# Tuning a nanobody against a flavoprotein domain

The target is a flavoprotein domain-containing protein from Acidobacteriota: MRTELALVITGACGMRLPVRFSELALQHPQVDHLHIVFSDGSRMVLAQELGKECAEPHGFVRRLSVAEEAKAKASVWREAEIAAPIASGSYLLRGVVILPCSAATACSLASGVSRGLGQRVGDVALKQRWPLILGFRETPLSRIHLQALLTLTEAGAVVMPPIPAFYVTGESLENFVEHYCMRVFDLLGLPLEAPHLRWQGFPR

The starting binder is a nanobody (VHH): EVQLVESGGGLVQAGESLRLSCAASGSISNANQMGWYRQPPGKQREGVAAIDSDDYTFYAESVKGRFAISKANAKNTVYLQMNSLRPEDTAVYYCKVVTYSGLYWGQGTQVTVSS

This is the structural model for those sequences.
Amino acid sequence: MRTELALVITGACGMRLPVRFSELALQHPQVDHLHIVFSDGSRMVLAQELGKECAEPHGFVRRLSVAEEAKAKASVWREAEIAAPIASGSYLLRGVVILPCSAATACSLASGVSRGLGQRVGDVALKQRWPLILGFRETPLSRIHLQALLTLTEAGAVVMPPIPAFYVTGESLENFVEHYCMRVFDLLGLPLEAPHLRWQGFPR
Amino acid sequence: EVQLVESGGGLVQAGESLRLSCAASGSISNANQMGWYRQPPGKQREGVAAIDSDDYTFYAESVKGRFAISKANAKNTVYLQMNSLRPEDTAVYYCKVVTYSGLYWGQGTQVTVSS
């Protein structure tokens, strides 16, 4: 089965996560296309964590560690491009991943306030009841943040903060990133073949 | 809505060249991305070449140096020049265009390369 995904990158720390998610999506045999939306707030965080060239949407794709033909499966969109096809519920997506999801994005989604393409894509997933996974990255959390996350969970979103599974990932950031992304694909119904990252139980 | 019509396919001998054309029914000058995909017999559709909105090009490793993607905005057409064709290039070739109105596929054109 061939499908399309949307990834929304917002202004929160943890930019290795959307990089690896993108790489896995572009190599996934069931993924025909990945639409990547860049919020205005993501630019500074991308530049600081990954370098200035990755803060530019086309630069982000070109720098992915995948075969060149896999990069052809990616389109990039900026926050202001509200007329993009992914802003319409008639444009079928398998799911939407907001990763990292900033507190501002989560609160805006929870209140129904439309600020740009990324939030509109999230709103579309909620109303269409498509999988919506939120890699919410903010700590500590205020009551306002918790209330927004509760609202989004009740609306059908999966709130999935990027928290390490220490028994699987150990002290490796790379293993954490791989494990987190693997679980996101499980929630999208597009499981990866990575058995070494699945929980195997405690040693006897 | 945009319709895409591929042409230029056919039967050729190994080592020969073909030029595929994809004519769009609407403007492609602001297309977010355009590309060519192929489906070999009994296999899944795979990417061949793409051109982004900054005119940067991507090529499958198996075709790099032999194929060239280009576009002519004034003609609403995207091209695939295929040189030094090999039997493994045999496939149905599809055009794909991503615009603000949607993602569109052509109907496909058969390319058969005989040894």

All structures and binding effects here are computed estimates that only experiments could confirm. Numbering is sequential along each chain and follows no antibody scheme.

The nanobody's CDR1 hydrogen-bonds along the target from A72 to V76. CDR2 meets the target's helical residues H58, R62, E68 and K71, while CDR3 spans target H33, W77, E81, A83 and Y91. In the binder's framework, Y37 bonds to the backbone of target A72, and R45 lies near the like charge of target R2.

## 1. Q33→T

Predicted binding is improved by Q33→T in CDR1. Glutamine hydrogen-bonds to the backbone of target A72 and A74. The shorter threonine keeps the A74 bond and trades A72 for target S75, suggesting a better fit along this strand. Binder K96 also gains a bond to target D32's backbone and packing against target H33. The substitution is carried forward.

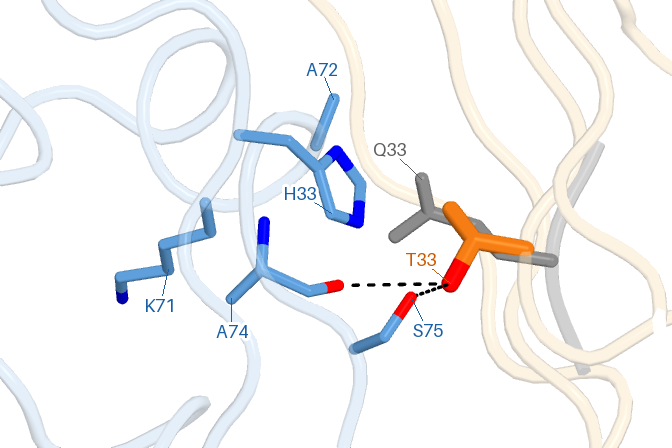
Q33→T, with the old side chain gray, the new one orange, and target H33, K71, A72, A74 and S75 blue. Here and below, any dashes link polar atoms that lie close in one sampled model; the text counts only contacts that most of the models share.

## 2. T99→E

In CDR3, T99→E comes out behind the best design so far in the prediction. Threonine only grazes target W77 and P85, and glutamate grazes P85 alone. Such faint contacts do not explain the loss.

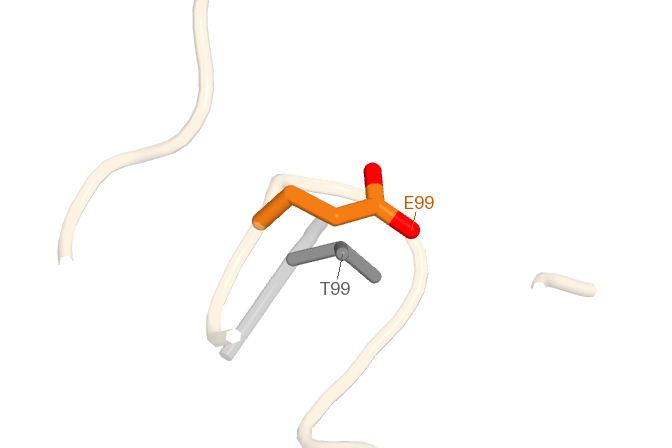
T99→E, with no target residue close enough to draw.

## 3. V98→N

Predicted affinity is much lower with V98→N. Valine rests against target W77, whereas the mutant cannot be placed reliably. A polar amide is probably a poor partner for that aromatic surface.

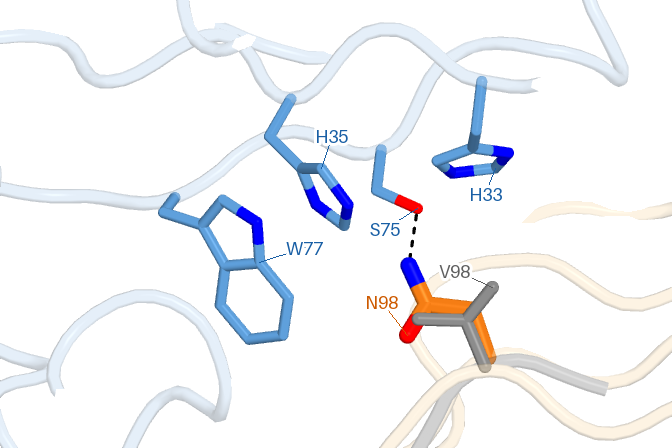
V98→N beside target H33, H35, S75 and W77.

## 4. Y100→D

Y100→D sharply reduces predicted binding. Tyrosine lies against target W77, A83 and A84 and hydrogen-bonds to E81, while aspartate merely brushes A83, A84 and P85. It likely fills too little space, and E81 may repel its charge.

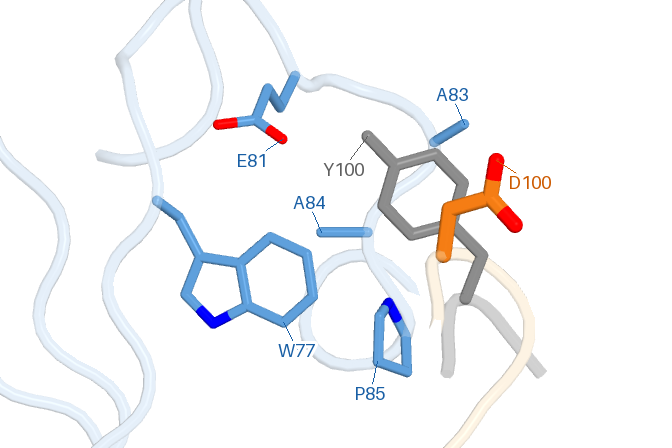
Y100→D with target W77, E81, A83, A84 and P85.

## 5. N32→W

The N32→W mutant falls far behind in the prediction. Asparagine bonds to target S75 and the V76 backbone while nestling against S75 and W77. Tryptophan yields no dependable binding position, plausibly because it is too bulky and cannot reproduce those bonds.

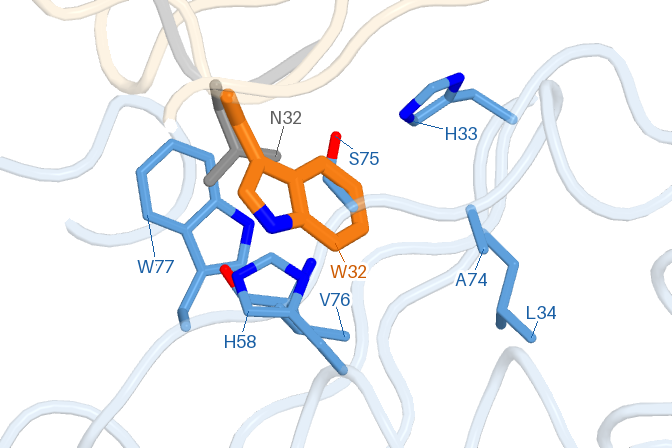
N32→W laid onto the earlier design's pose, near target S75, V76 and W77.

## 6. S53→M

With S53→M in CDR2, predicted affinity is far lower. Serine hydrogen-bonds to target H58, but methionine finds no stable contact. Binder D54 also loses its salt bridge to target R62, and binder F58 its packing against target E68, so the longer side chain may displace the loop.

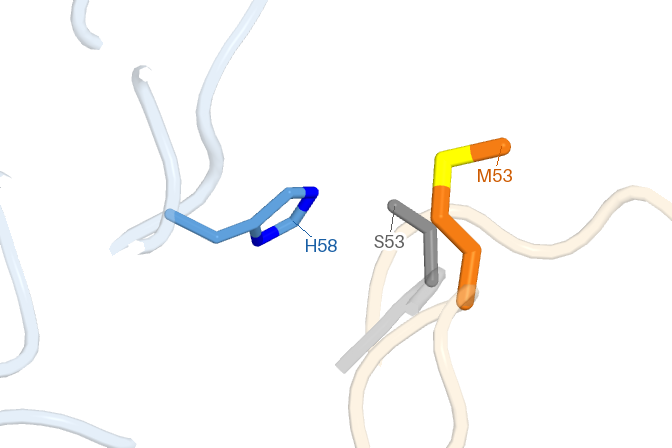
S53→M next to target H58.

## 7. L103→R

L103→R scores far below the best design so far in predicted binding. Leucine sits against target H33 and Y91, and with arginine the modelled complex becomes uncertain. These rings seem to prefer a compact hydrophobic partner to a long, charged one.

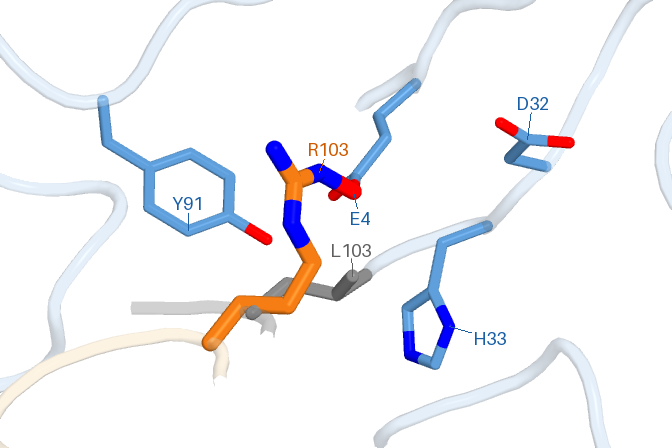
L103→R among target E4, D32, H33 and Y91.

## 8. V98→P

Predicted binding is greatly reduced by V98→P. Valine's contact with target W77 gives way to an unresolved arrangement. Proline is nonpolar but restricts the backbone and lacks an amide hydrogen. Together with the asparagine mutant, this suggests that both valine's shape and its hydrophobicity matter.

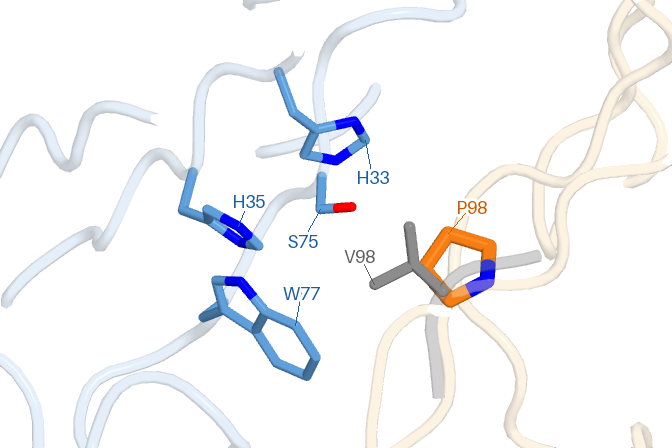
V98→P with target H33, H35, S75 and W77.

## 9. Y56→H

Y56→H leaves predicted binding essentially unchanged. Either ring leans on target R62, so a flat side chain against the arginine may be sufficient. The binder keeps Y56.

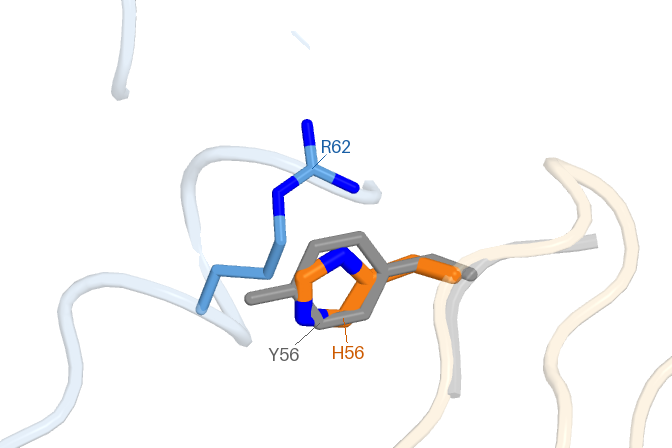
Y56→H alongside target R62.

## 10. D54→Y

Predicted affinity is lower after D54→Y. Both residues contact target H58, but only aspartate forms a salt bridge with target R62. Losing that charge pair is the likely cost.

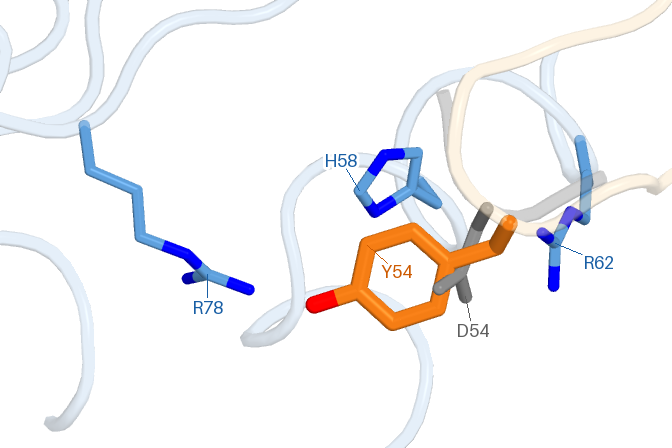
D54→Y near target H58, R62 and R78.

## 11. G102→F

The prediction puts G102→F far behind. Glycine skims target P85 and Y91, and the mutant has no trustworthy placement. There may be no room for a ring, or CDR3 may need glycine's backbone freedom.

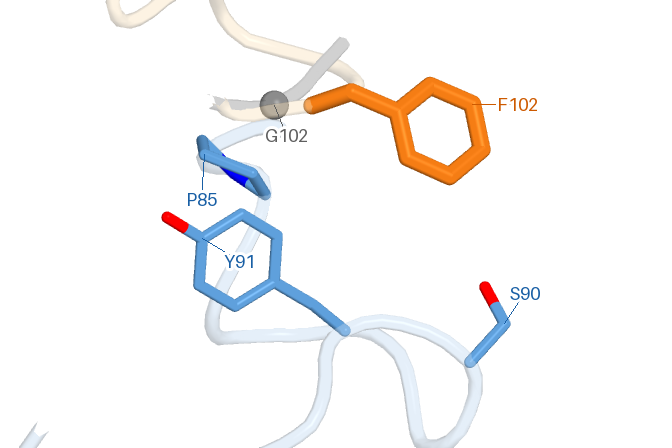
G102→F beside target P85, S90 and Y91.

## 12. Y100→F

Y100→F gives much lower predicted affinity. The ring still lies against target W77, A83 and A84, but now touches E81 without hydrogen-bonding to it. Only the hydroxyl has been removed, which points to that bond as an important anchor.

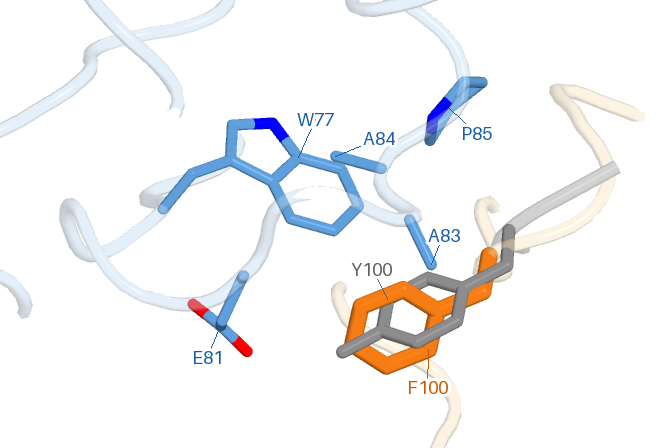
Y100→F among target W77, E81, A83, A84 and P85.

## 13. T99→F

T99→F comes out ahead in the prediction. Threonine's glancing contacts with target W77 and P85 become a glancing contact with P85 alone, and binder K96 stops packing against target H33. These changes do not explain the gain, though an effect on loop shape is possible. F99 is carried forward with T33.

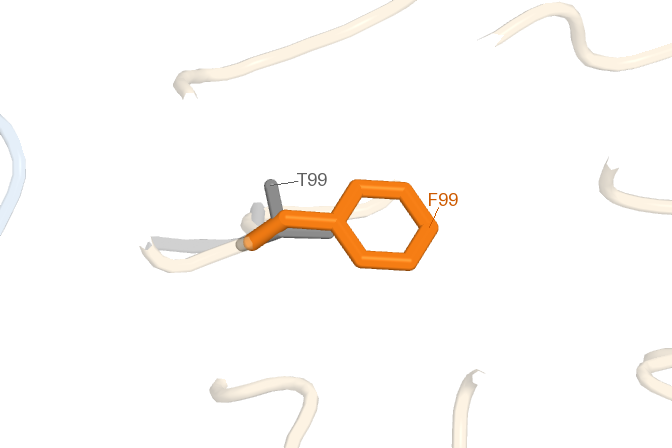
T99→F, with no target residue near enough to show.

## 14. K96→Y

Against the updated best design so far, K96→Y greatly reduces predicted binding. Lysine hydrogen-bonds to target H33 and the backbone of D32, while tyrosine leaves the binding geometry in doubt. A rigid ring probably cannot place a donor where the flexible lysine does.

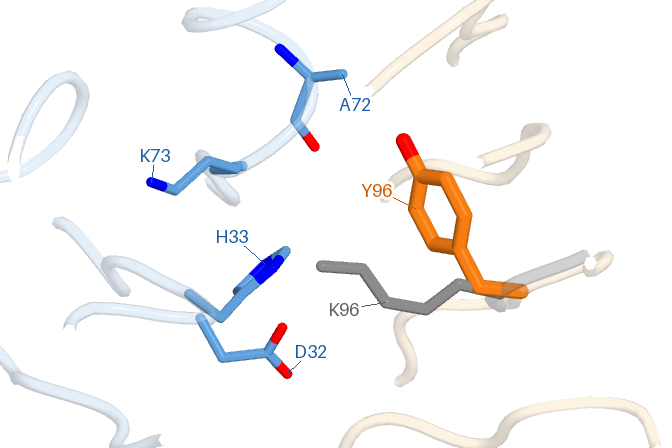
K96→Y laid onto the earlier design's pose, with target D32, H33, A72 and K73.

## 15. F58→L

Modelled affinity is far lower for F58→L. Phenylalanine lies against target R62, E68 and K71, whereas the mutant finds no convincing fit. The carbon stems of these charged residues may need a broad, flat partner that leucine cannot supply.

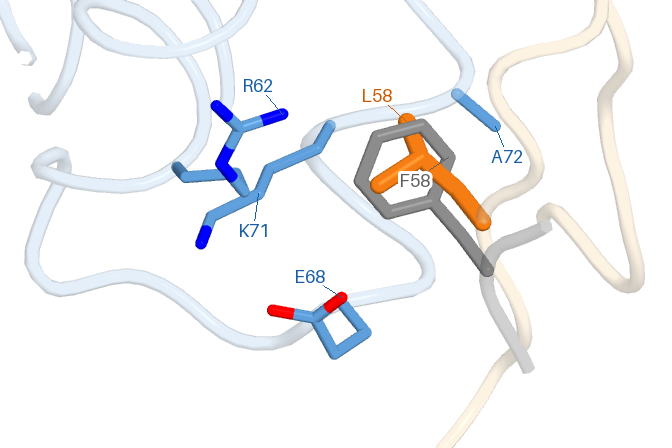
F58→L near target R62, E68, K71 and A72.

## 16. Y59→H

The Y59→H mutant is about level in the prediction. Tyrosine lightly touches target E68 and E69, and histidine just E68, consistent with a peripheral position. Binder Y59 stays.

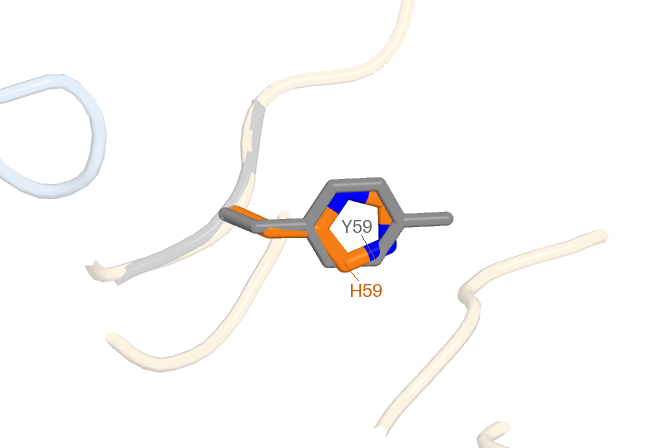
Y59→H, with no target residue within drawing range.

## 17. K96→H

K96→H comes out far behind in predicted binding. Lysine's bonds to target D32 and H33 are replaced by no well-defined interface. Histidine is shorter and mostly neutral, so, as with tyrosine, the missing feature may be a charged amine on a flexible arm.

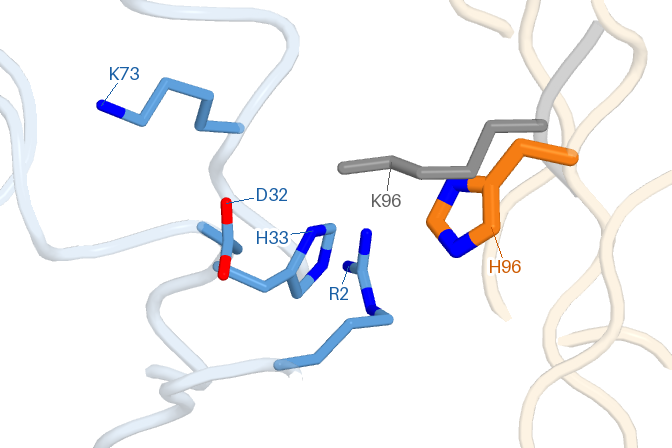
K96→H among target R2, D32, H33 and K73.

## 18. Y100→S

Y100→S makes predicted affinity much lower. Tyrosine covers target W77, A83 and A84 and bonds to E81, but the serine mutant cannot be positioned with confidence. Read alongside the aspartate and phenylalanine mutants, this suggests that ring and hydroxyl are needed together.

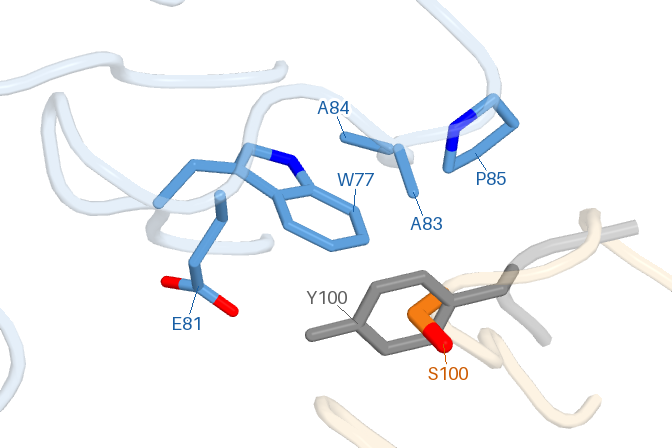
Y100→S beside target W77, E81, A83, A84 and P85.

## What this target wants from a binder

The best design overall carries Q33→T/T99→F, and its predicted binding is much improved over the start, with a confidently modelled interface: EVQLVESGGGLVQAGESLRLSCAASGSISNANTMGWYRQPPGKQREGVAAIDSDDYTFYAESVKGRFAISKANAKNTVYLQMNSLRPEDTAVYYCKVVFYSGLYWGQGTQVTVSS

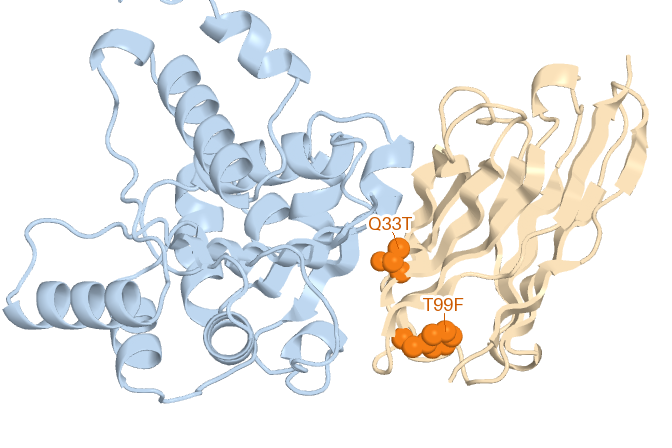
The final complex, with the target pale blue, the binder pale orange and the Q33→T/T99→F side chains as orange spheres.

Along the target's A74–W77 strand, the predictions favor compact hydrogen-bonding residues, binder N32 and T33. At target H58 and R62, they favor the binder's small, polar S53, acidic D54 and aromatic F58, which also reaches target E68 and K71.

In CDR3, they favor a flexible amine at K96 for target D32 and H33, and hydrophobic V98 and L103 for the rings of target H33, W77 and Y91. Binder Y100 supplies both packing and a hydroxyl for target E81. Phenylalanine is preferred at binder position 99 for unclear reasons, while positions 56 and 59 tolerate histidine without gain.

The predictions argue against bulk at binder positions 32, 53 and 102, rings at 96, asparagine or proline at 98, glutamate at 99 and arginine at 103. Removing the charge at 54 is also disfavored, and even the conservative-looking F58→L and Y100→F each carry a large predicted cost.